# Mutating a minibinder against a Blastopirellula carboxypeptidase regulatory-like domain

The target was a carboxypeptidase regulatory-like domain-containing protein from Blastopirellula, possibly just one domain of it.

Target sequence: MALPCIALCFGCGANSGLANVSGTVTADGKPVTGGTITYIPSAEGKPGSGEVQADGTFTITTYKDGDGAVVGEGTISYTAPSVEIPEDLQPGQPLPSSPYSGLKPSDPKVSIQSGKNTLTVELVK

Starting binder: SNSSSRFKRRIRRFMERLRRRAPEIEQVVEYYKAKFMSADSRRERRRIARKLAKLLRRFGLGEFVEELEEIIRD

All structures and outcomes here are computed predictions, and none has been tested in the lab.

## Mutant 1: Y31K

The first mutation replaced an aromatic ring in the binder's second helix with a flexible, positively charged lysine. The starting design, which served as the baseline, could not be placed reliably on the target, so Y31 had no known partners. The mutation was predicted to be harmful. The mutant's placement was uncertain too, leaving no contacts to explain the result.

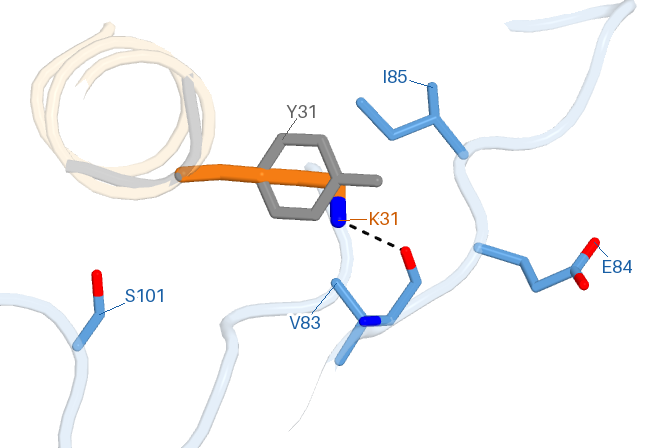
Y31K near target V83, E84, I85 and S101, with the old side chain in gray, the new one in orange and target residues in blue. Throughout, dashed lines are the polar contacts of just the one model drawn; the text counts only contacts that most of the models share.

## Mutant 2: M15R

M15, in the first helix and likewise without known partners, became arginine. The prediction was that this was harmful, and the binding mode stayed unresolved. The helix was already rich in arginine, so more positive charge may have been unwelcome.

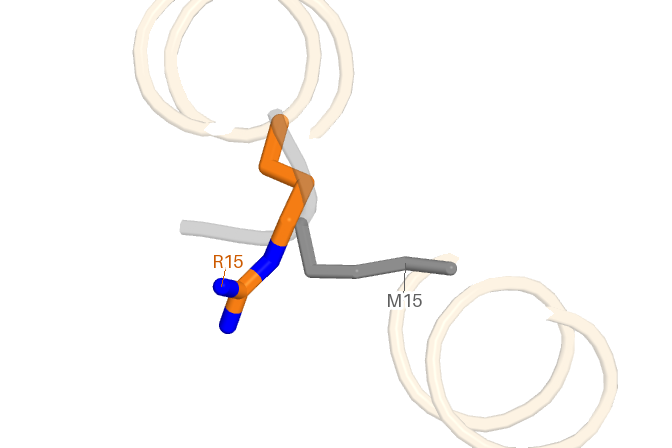
M15R, with no target residue near enough to be drawn.

## Mutant 3: R58K

In the third helix, R58 had no assignable contacts. Lysine kept its charge but offered fewer hydrogen-bond donors. This conservative swap was predicted to be harmful, with no dependable complex to show why.

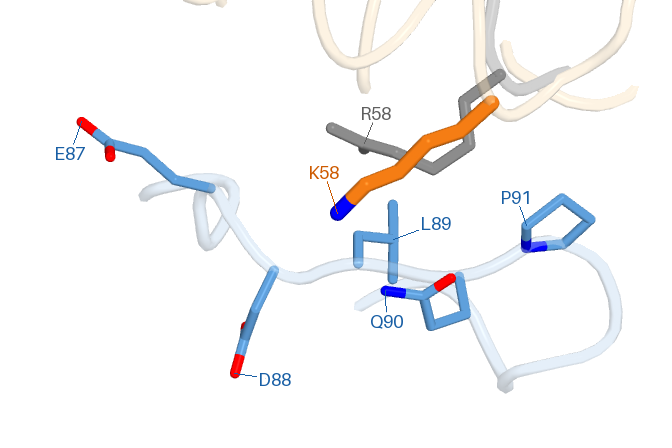
R58K beside the target stretch from E87 to P91.

## Mutant 4: Q27K+L55W

This pair added a positive charge to the second helix and a bulky ring to the third, at positions with no established contacts. Together they were predicted to be harmful. The docking remained uncertain, and their effects could not be separated.

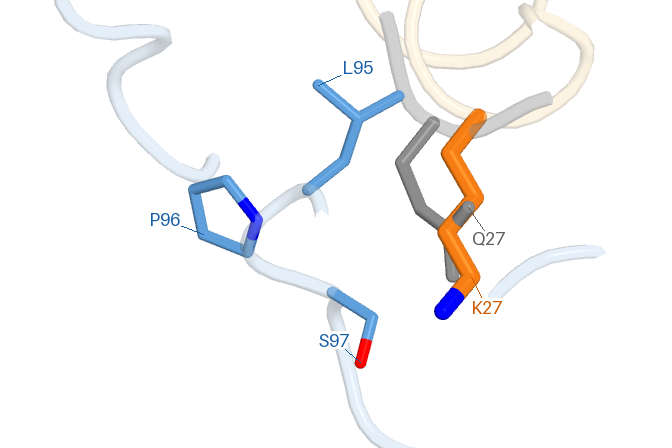
Q27K near target L95, P96 and S97.

## Mutant 5: F59W

Tryptophan enlarged the aromatic side chain of F59, a third-helix residue whose partners were unknown. The model rated the mutation harmful. The larger ring brought no well-defined interface.

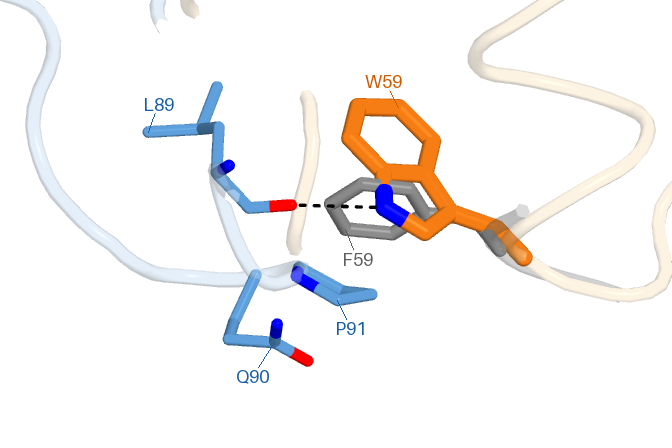
F59W near target L89, Q90 and P91.

## Mutant 6: Y31F+R58H

Y31 lost its hydroxyl, while R58 became a shorter, mostly neutral histidine. Neither had trustworthy contacts beforehand. The combination was predicted to be harmful, and without a reliable placement neither mutation could be singled out.

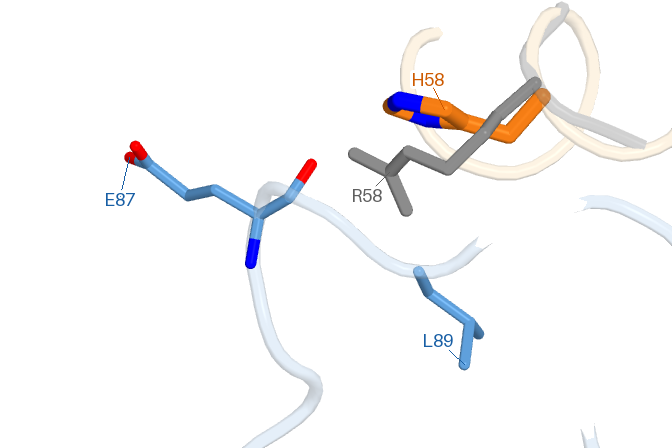
R58H near target E87 and L89.

## Mutant 7: F59I

Still without defined partners, F59 was changed to isoleucine, which is hydrophobic but branched and nonaromatic. The predicted effect was harmful. No convincing arrangement of the two chains emerged to account for it.

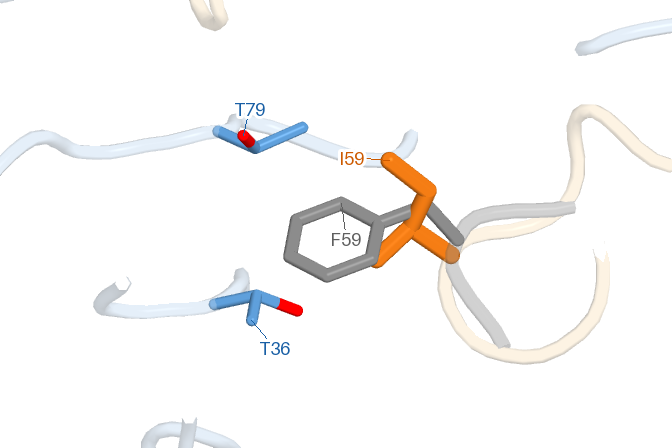
F59I near target T36 and T79.

## Mutant 8: L55F+F59L

These mutations exchanged leucine and phenylalanine one helical turn apart, where no target contacts had been established. Moving the ring this way was predicted to be harmful. The composition was unchanged, which hinted that side-chain position mattered, but the complex was too uncertain to say how.

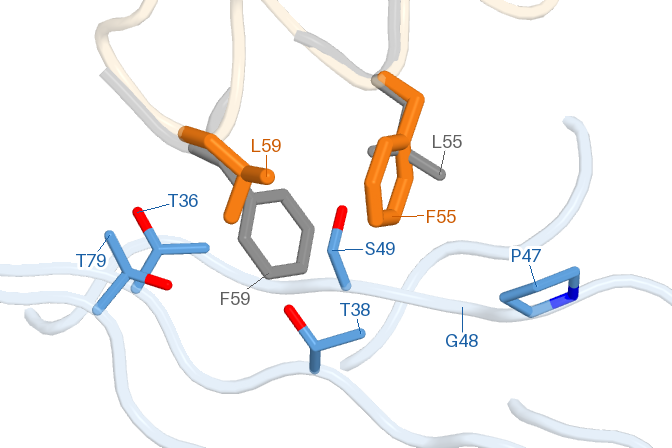
L55F+F59L near target T36, T38, P47, G48, S49 and T79.

## Mutant 9: F59S

A small, polar serine took the place of F59, whose role at the interface remained unknown. This was predicted to be harmful, and the binder again lacked a clear position. Losing hydrophobic surface might have affected either its own core or its fit to the target.

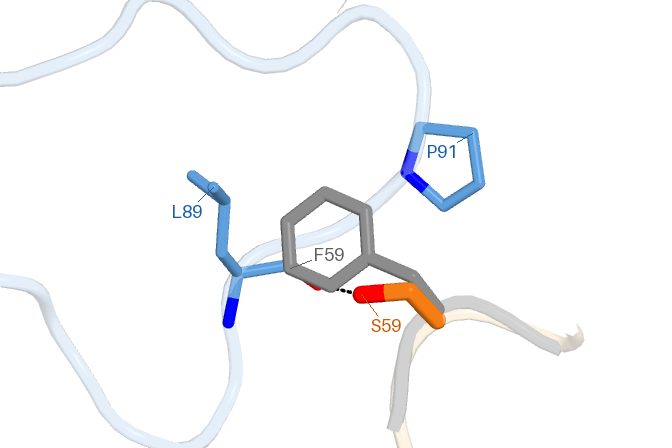
F59S near target L89 and P91.

## Mutant 10: Y31Q

Glutamine offered a neutral, polar alternative to Y31, which had no identified partners. The computed verdict was harmful. No credible contacts appeared that could explain it.

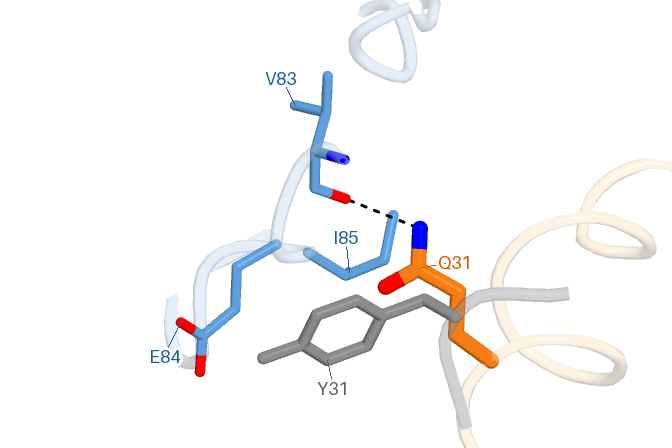
Y31Q beside target V83, E84 and I85.

## Mutant 11: F59L

Here F59, its contacts still undefined, became leucine while L55 was left alone. The single mutation was predicted to be harmful, and the docking stayed ambiguous. Tryptophan, isoleucine, serine and leucine had all fallen short, suggesting that phenylalanine's size and flat shape suited this position.

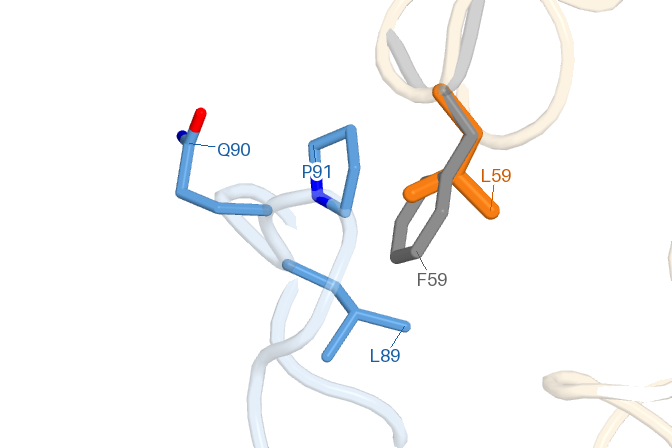
F59L near target L89, Q90 and P91.

## Mutant 12: Y31E+L55V

This mutant put a negative charge at position 31 and shortened the hydrophobic side chain at 55, neither of which had known partners. The pair was predicted to be harmful. With no reliable interface, the cause was unclear, and none of the mutations so far was kept.

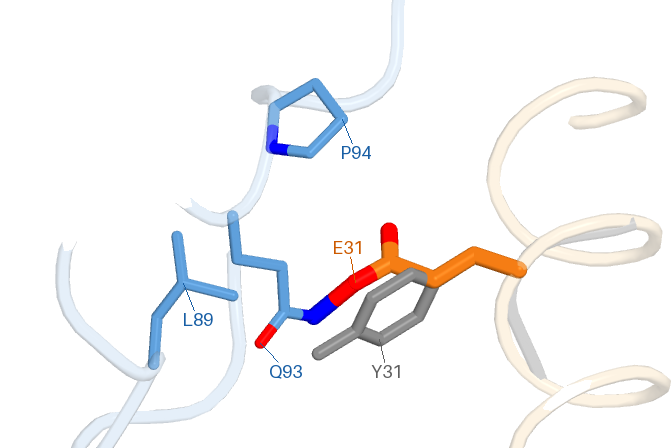
Y31E near target L89, Q93 and P94.

## Mutant 13: R12V

R12, in the first helix and without assignable contacts, was replaced by a small, uncharged valine. The mutation was predicted to be very helpful, and this mutant became the baseline.

The binder now had a well-defined position on the target. V12 itself only grazed target S77, a strand residue, so its own contact hardly explained the gain. More likely the mutation removed an obstacle: a long, charged arginine may have had no room against the strand, or may have been costly to shield from water there.

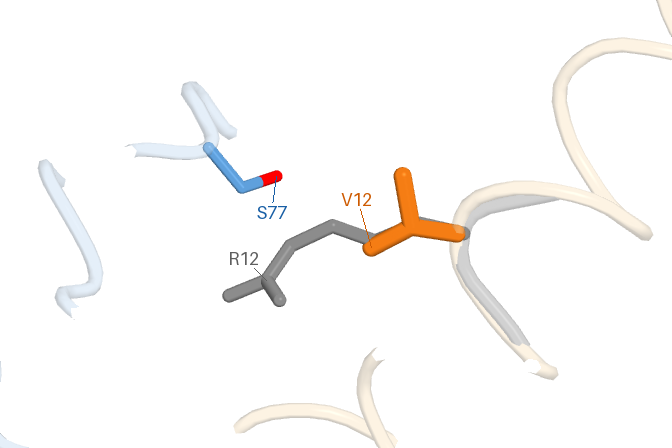
R12V next to target S77.

## Mutant 14: E26D+A34G

Both mutations shortened side chains in the binder's second helix. E26 had packed against target S101 and hydrogen-bonded to it and to the backbone of G102. A34 had lightly touched target T79 and S82. The pair was predicted to be helpful and was carried forward with R12V as the new baseline.

D26 kept only the hydrogen bond to S101, and G34 just brushed T79. Elsewhere, binder R19 no longer sat close to the like charge of target K104. Relief of that repulsion could have outweighed the lost contacts, and smaller side chains may have let the helix settle more comfortably. Neither mutation was tested alone, so the credit belonged to the pair.

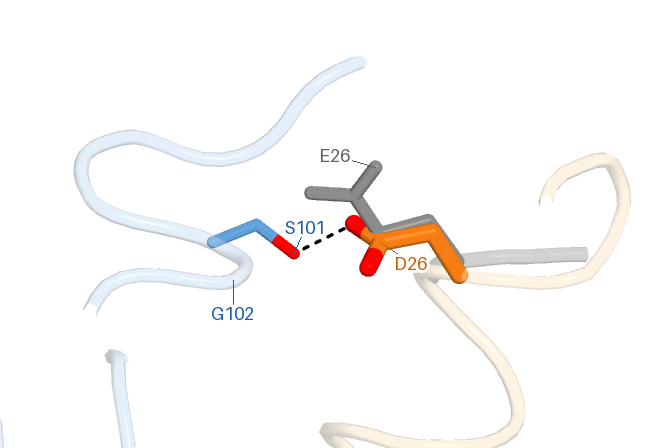
E26D beside target S101 and G102.

## Mutant 15: M15R

The arginine substitution at binder position 15 was tried on the updated baseline, where M15 made no consistent contact with the target. It was predicted to be very harmful.

R15 made only glancing contact with target G102, but the surrounding interface shifted. Binder E16 gained a salt bridge with target K104, while binder R19 hydrogen-bonded to the G102 backbone and came close to K104 again. Binder D26 lost its hydrogen bond to S101, and E30 lost its packing and backbone hydrogen bond with target A80. The new polar contacts apparently could not make up for the repulsion and the loosened second helix. Methionine may have supported the binder's own packing, which would also fit the earlier result here.

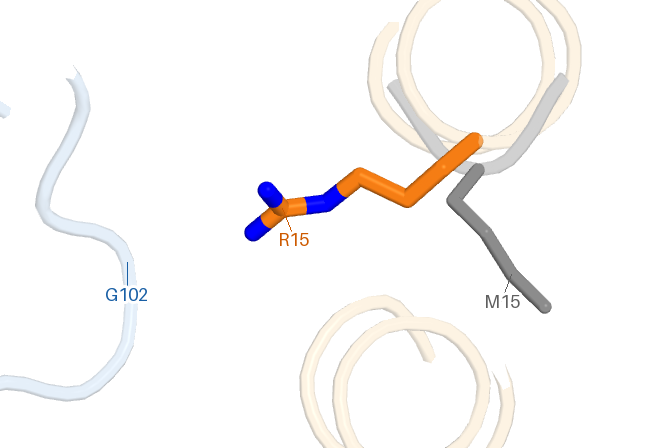
M15R near target G102.

## Mutant 16: S5A+M15R

This mutant combined two first-helix mutations. S5 had hydrogen-bonded to the backbone of target G45 and packed against P47, while M15 had no lasting target contact. The prediction for the pair was harmful, and the baseline stayed.

A5 still packed against P47 but, lacking a hydroxyl, lost the hydrogen bond. R15 again skimmed G102. As before, binder R19 bonded to the G102 backbone and approached K104, D26 let go of S101, and E30 let go of A80. Binder Q27 gained a hydrogen bond to the backbone of target P96. The repeated pattern pointed to M15R as the likely cause. Since the setback was milder than with M15R alone, it did not show that the serine hydroxyl was needed.

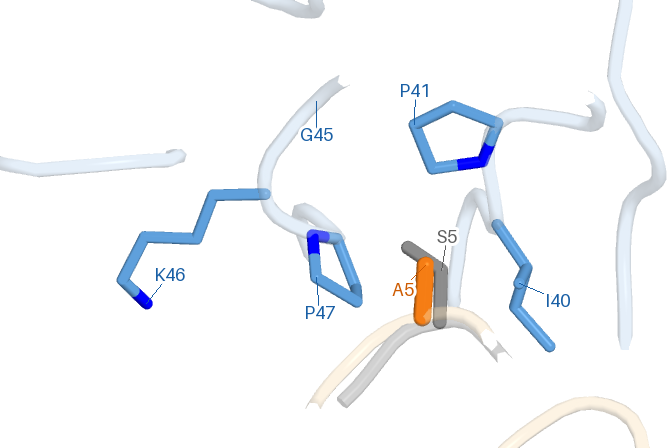
S5A among target I40, P41, G45, K46 and P47.

## Mutant 17: S5P+K33E

Proline replaced S5, with its contacts to target G45 and P47. Glutamate replaced second-helix K33, which had hydrogen-bonded to target S77 and the backbone of Y78. This combination was predicted to be very harmful.

The binder could no longer be placed reliably. Glutamate cannot donate hydrogen bonds as lysine does, and proline both removes the hydroxyl and constrains the backbone. Either could have undermined the interface, and the pair did not reveal which.

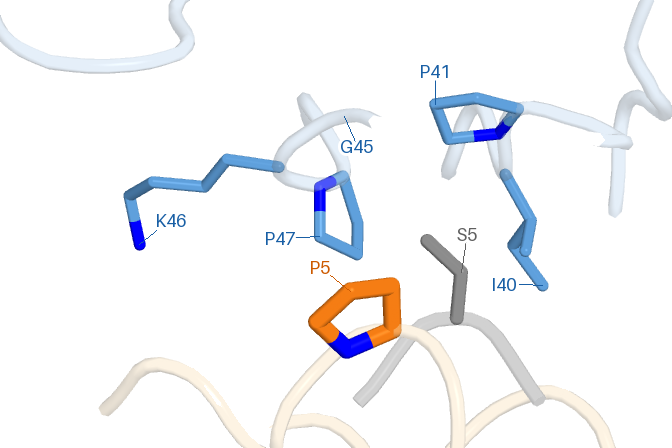
S5P among target I40, P41, G45, K46 and P47.

## Mutant 18: K8R+Q27F

Binder K8, in the first helix, had packed against target I40 and P47. Q27, in the second, had rested on target L95, S97 and S98 and hydrogen-bonded to S101. Changing them to arginine and phenylalanine was predicted to be harmful.

R8 kept the same partners. F27 retained the packing and also reached S82, V83, I85 and P96, but gave up the bond to S101. Elsewhere, binder N2 lost its packing on target E44, and binder L55 its packing on L89. The ring may have filled the space between the loops at the cost of the wider fit, although a contribution from K8R could not be excluded.

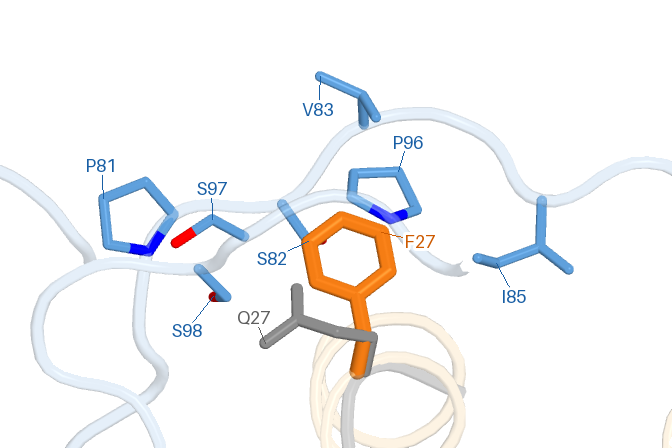
Q27F among target P81, S82, V83, I85, P96, S97 and S98.

## Mutant 19: D26V

Binder D26, which had hydrogen-bonded to target S101, became valine. The predicted effect was very harmful, and the complex lost its well-defined arrangement. Both glutamate and aspartate had bonded to S101, which valine's side chain cannot do, so this position probably needed a polar partner for the serine. Valine's modest helix propensity may also have played a part.

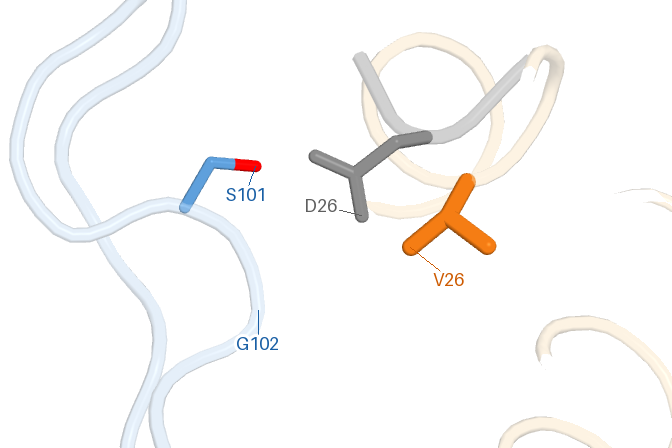
D26V beside target S101 and G102.

## What the target wants from a binder

The best design was mutant 14, carrying R12V+E26D+A34G. It was predicted to be far better than the start and had a confidently modelled interface.

Best binder: SNSSSRFKRRIVRFMERLRRRAPEIDQVVEYYKGKFMSADSRRERRRIARKLAKLLRRFGLGEFVEELEEIIRD

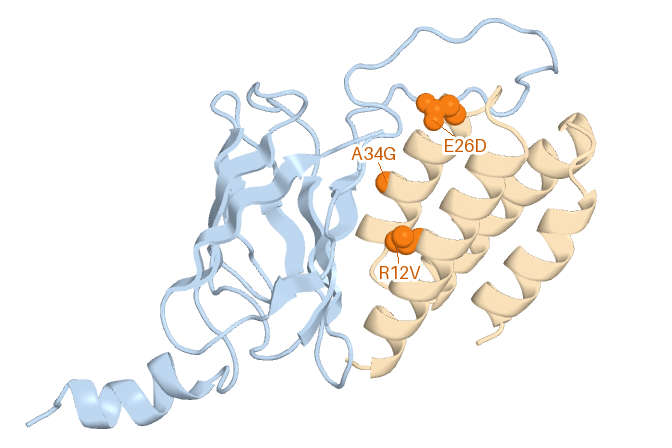
The whole complex, with the target in pale blue, the binder in pale orange and the side chains that differ from the start as orange spheres.

The predictions favored a small, uncharged residue at binder position 12, facing target S77, and a polar network along the second helix. There, D26, Q27 and E30 all hydrogen-bonded to target S101, E30 also bonded to the backbones of A80 and G102, and K33 donated to S77 and the Y78 backbone. Short side chains at 26 and 34 were favored as a pair.

Hydrophobic side chains suited the target's long loop. Binder V28 packed on I85, Y31 on V83 through I85, L55 on L89, and F59 on L89 through P91. Positive side chains complemented it, with K51 forming a salt bridge to E87 and R58 bonding to the backbones of E87 and L89. Positions 31, 55, 58 and 59 were varied only before a reliable complex existed, so their preferences were less certain. On the first helix, small polar N2 and S5 bonded to the G45 backbone, while the long side chains of K8 and R9 lay against I40.

The predictions argued against arginine at 12 or 15, valine at 26, and the pairs S5P+K33E and K8R+Q27F. They also favored keeping binder R19 away from target K104, and keeping the hydrogen bonds to S101 and A80 over trading them for new contacts elsewhere.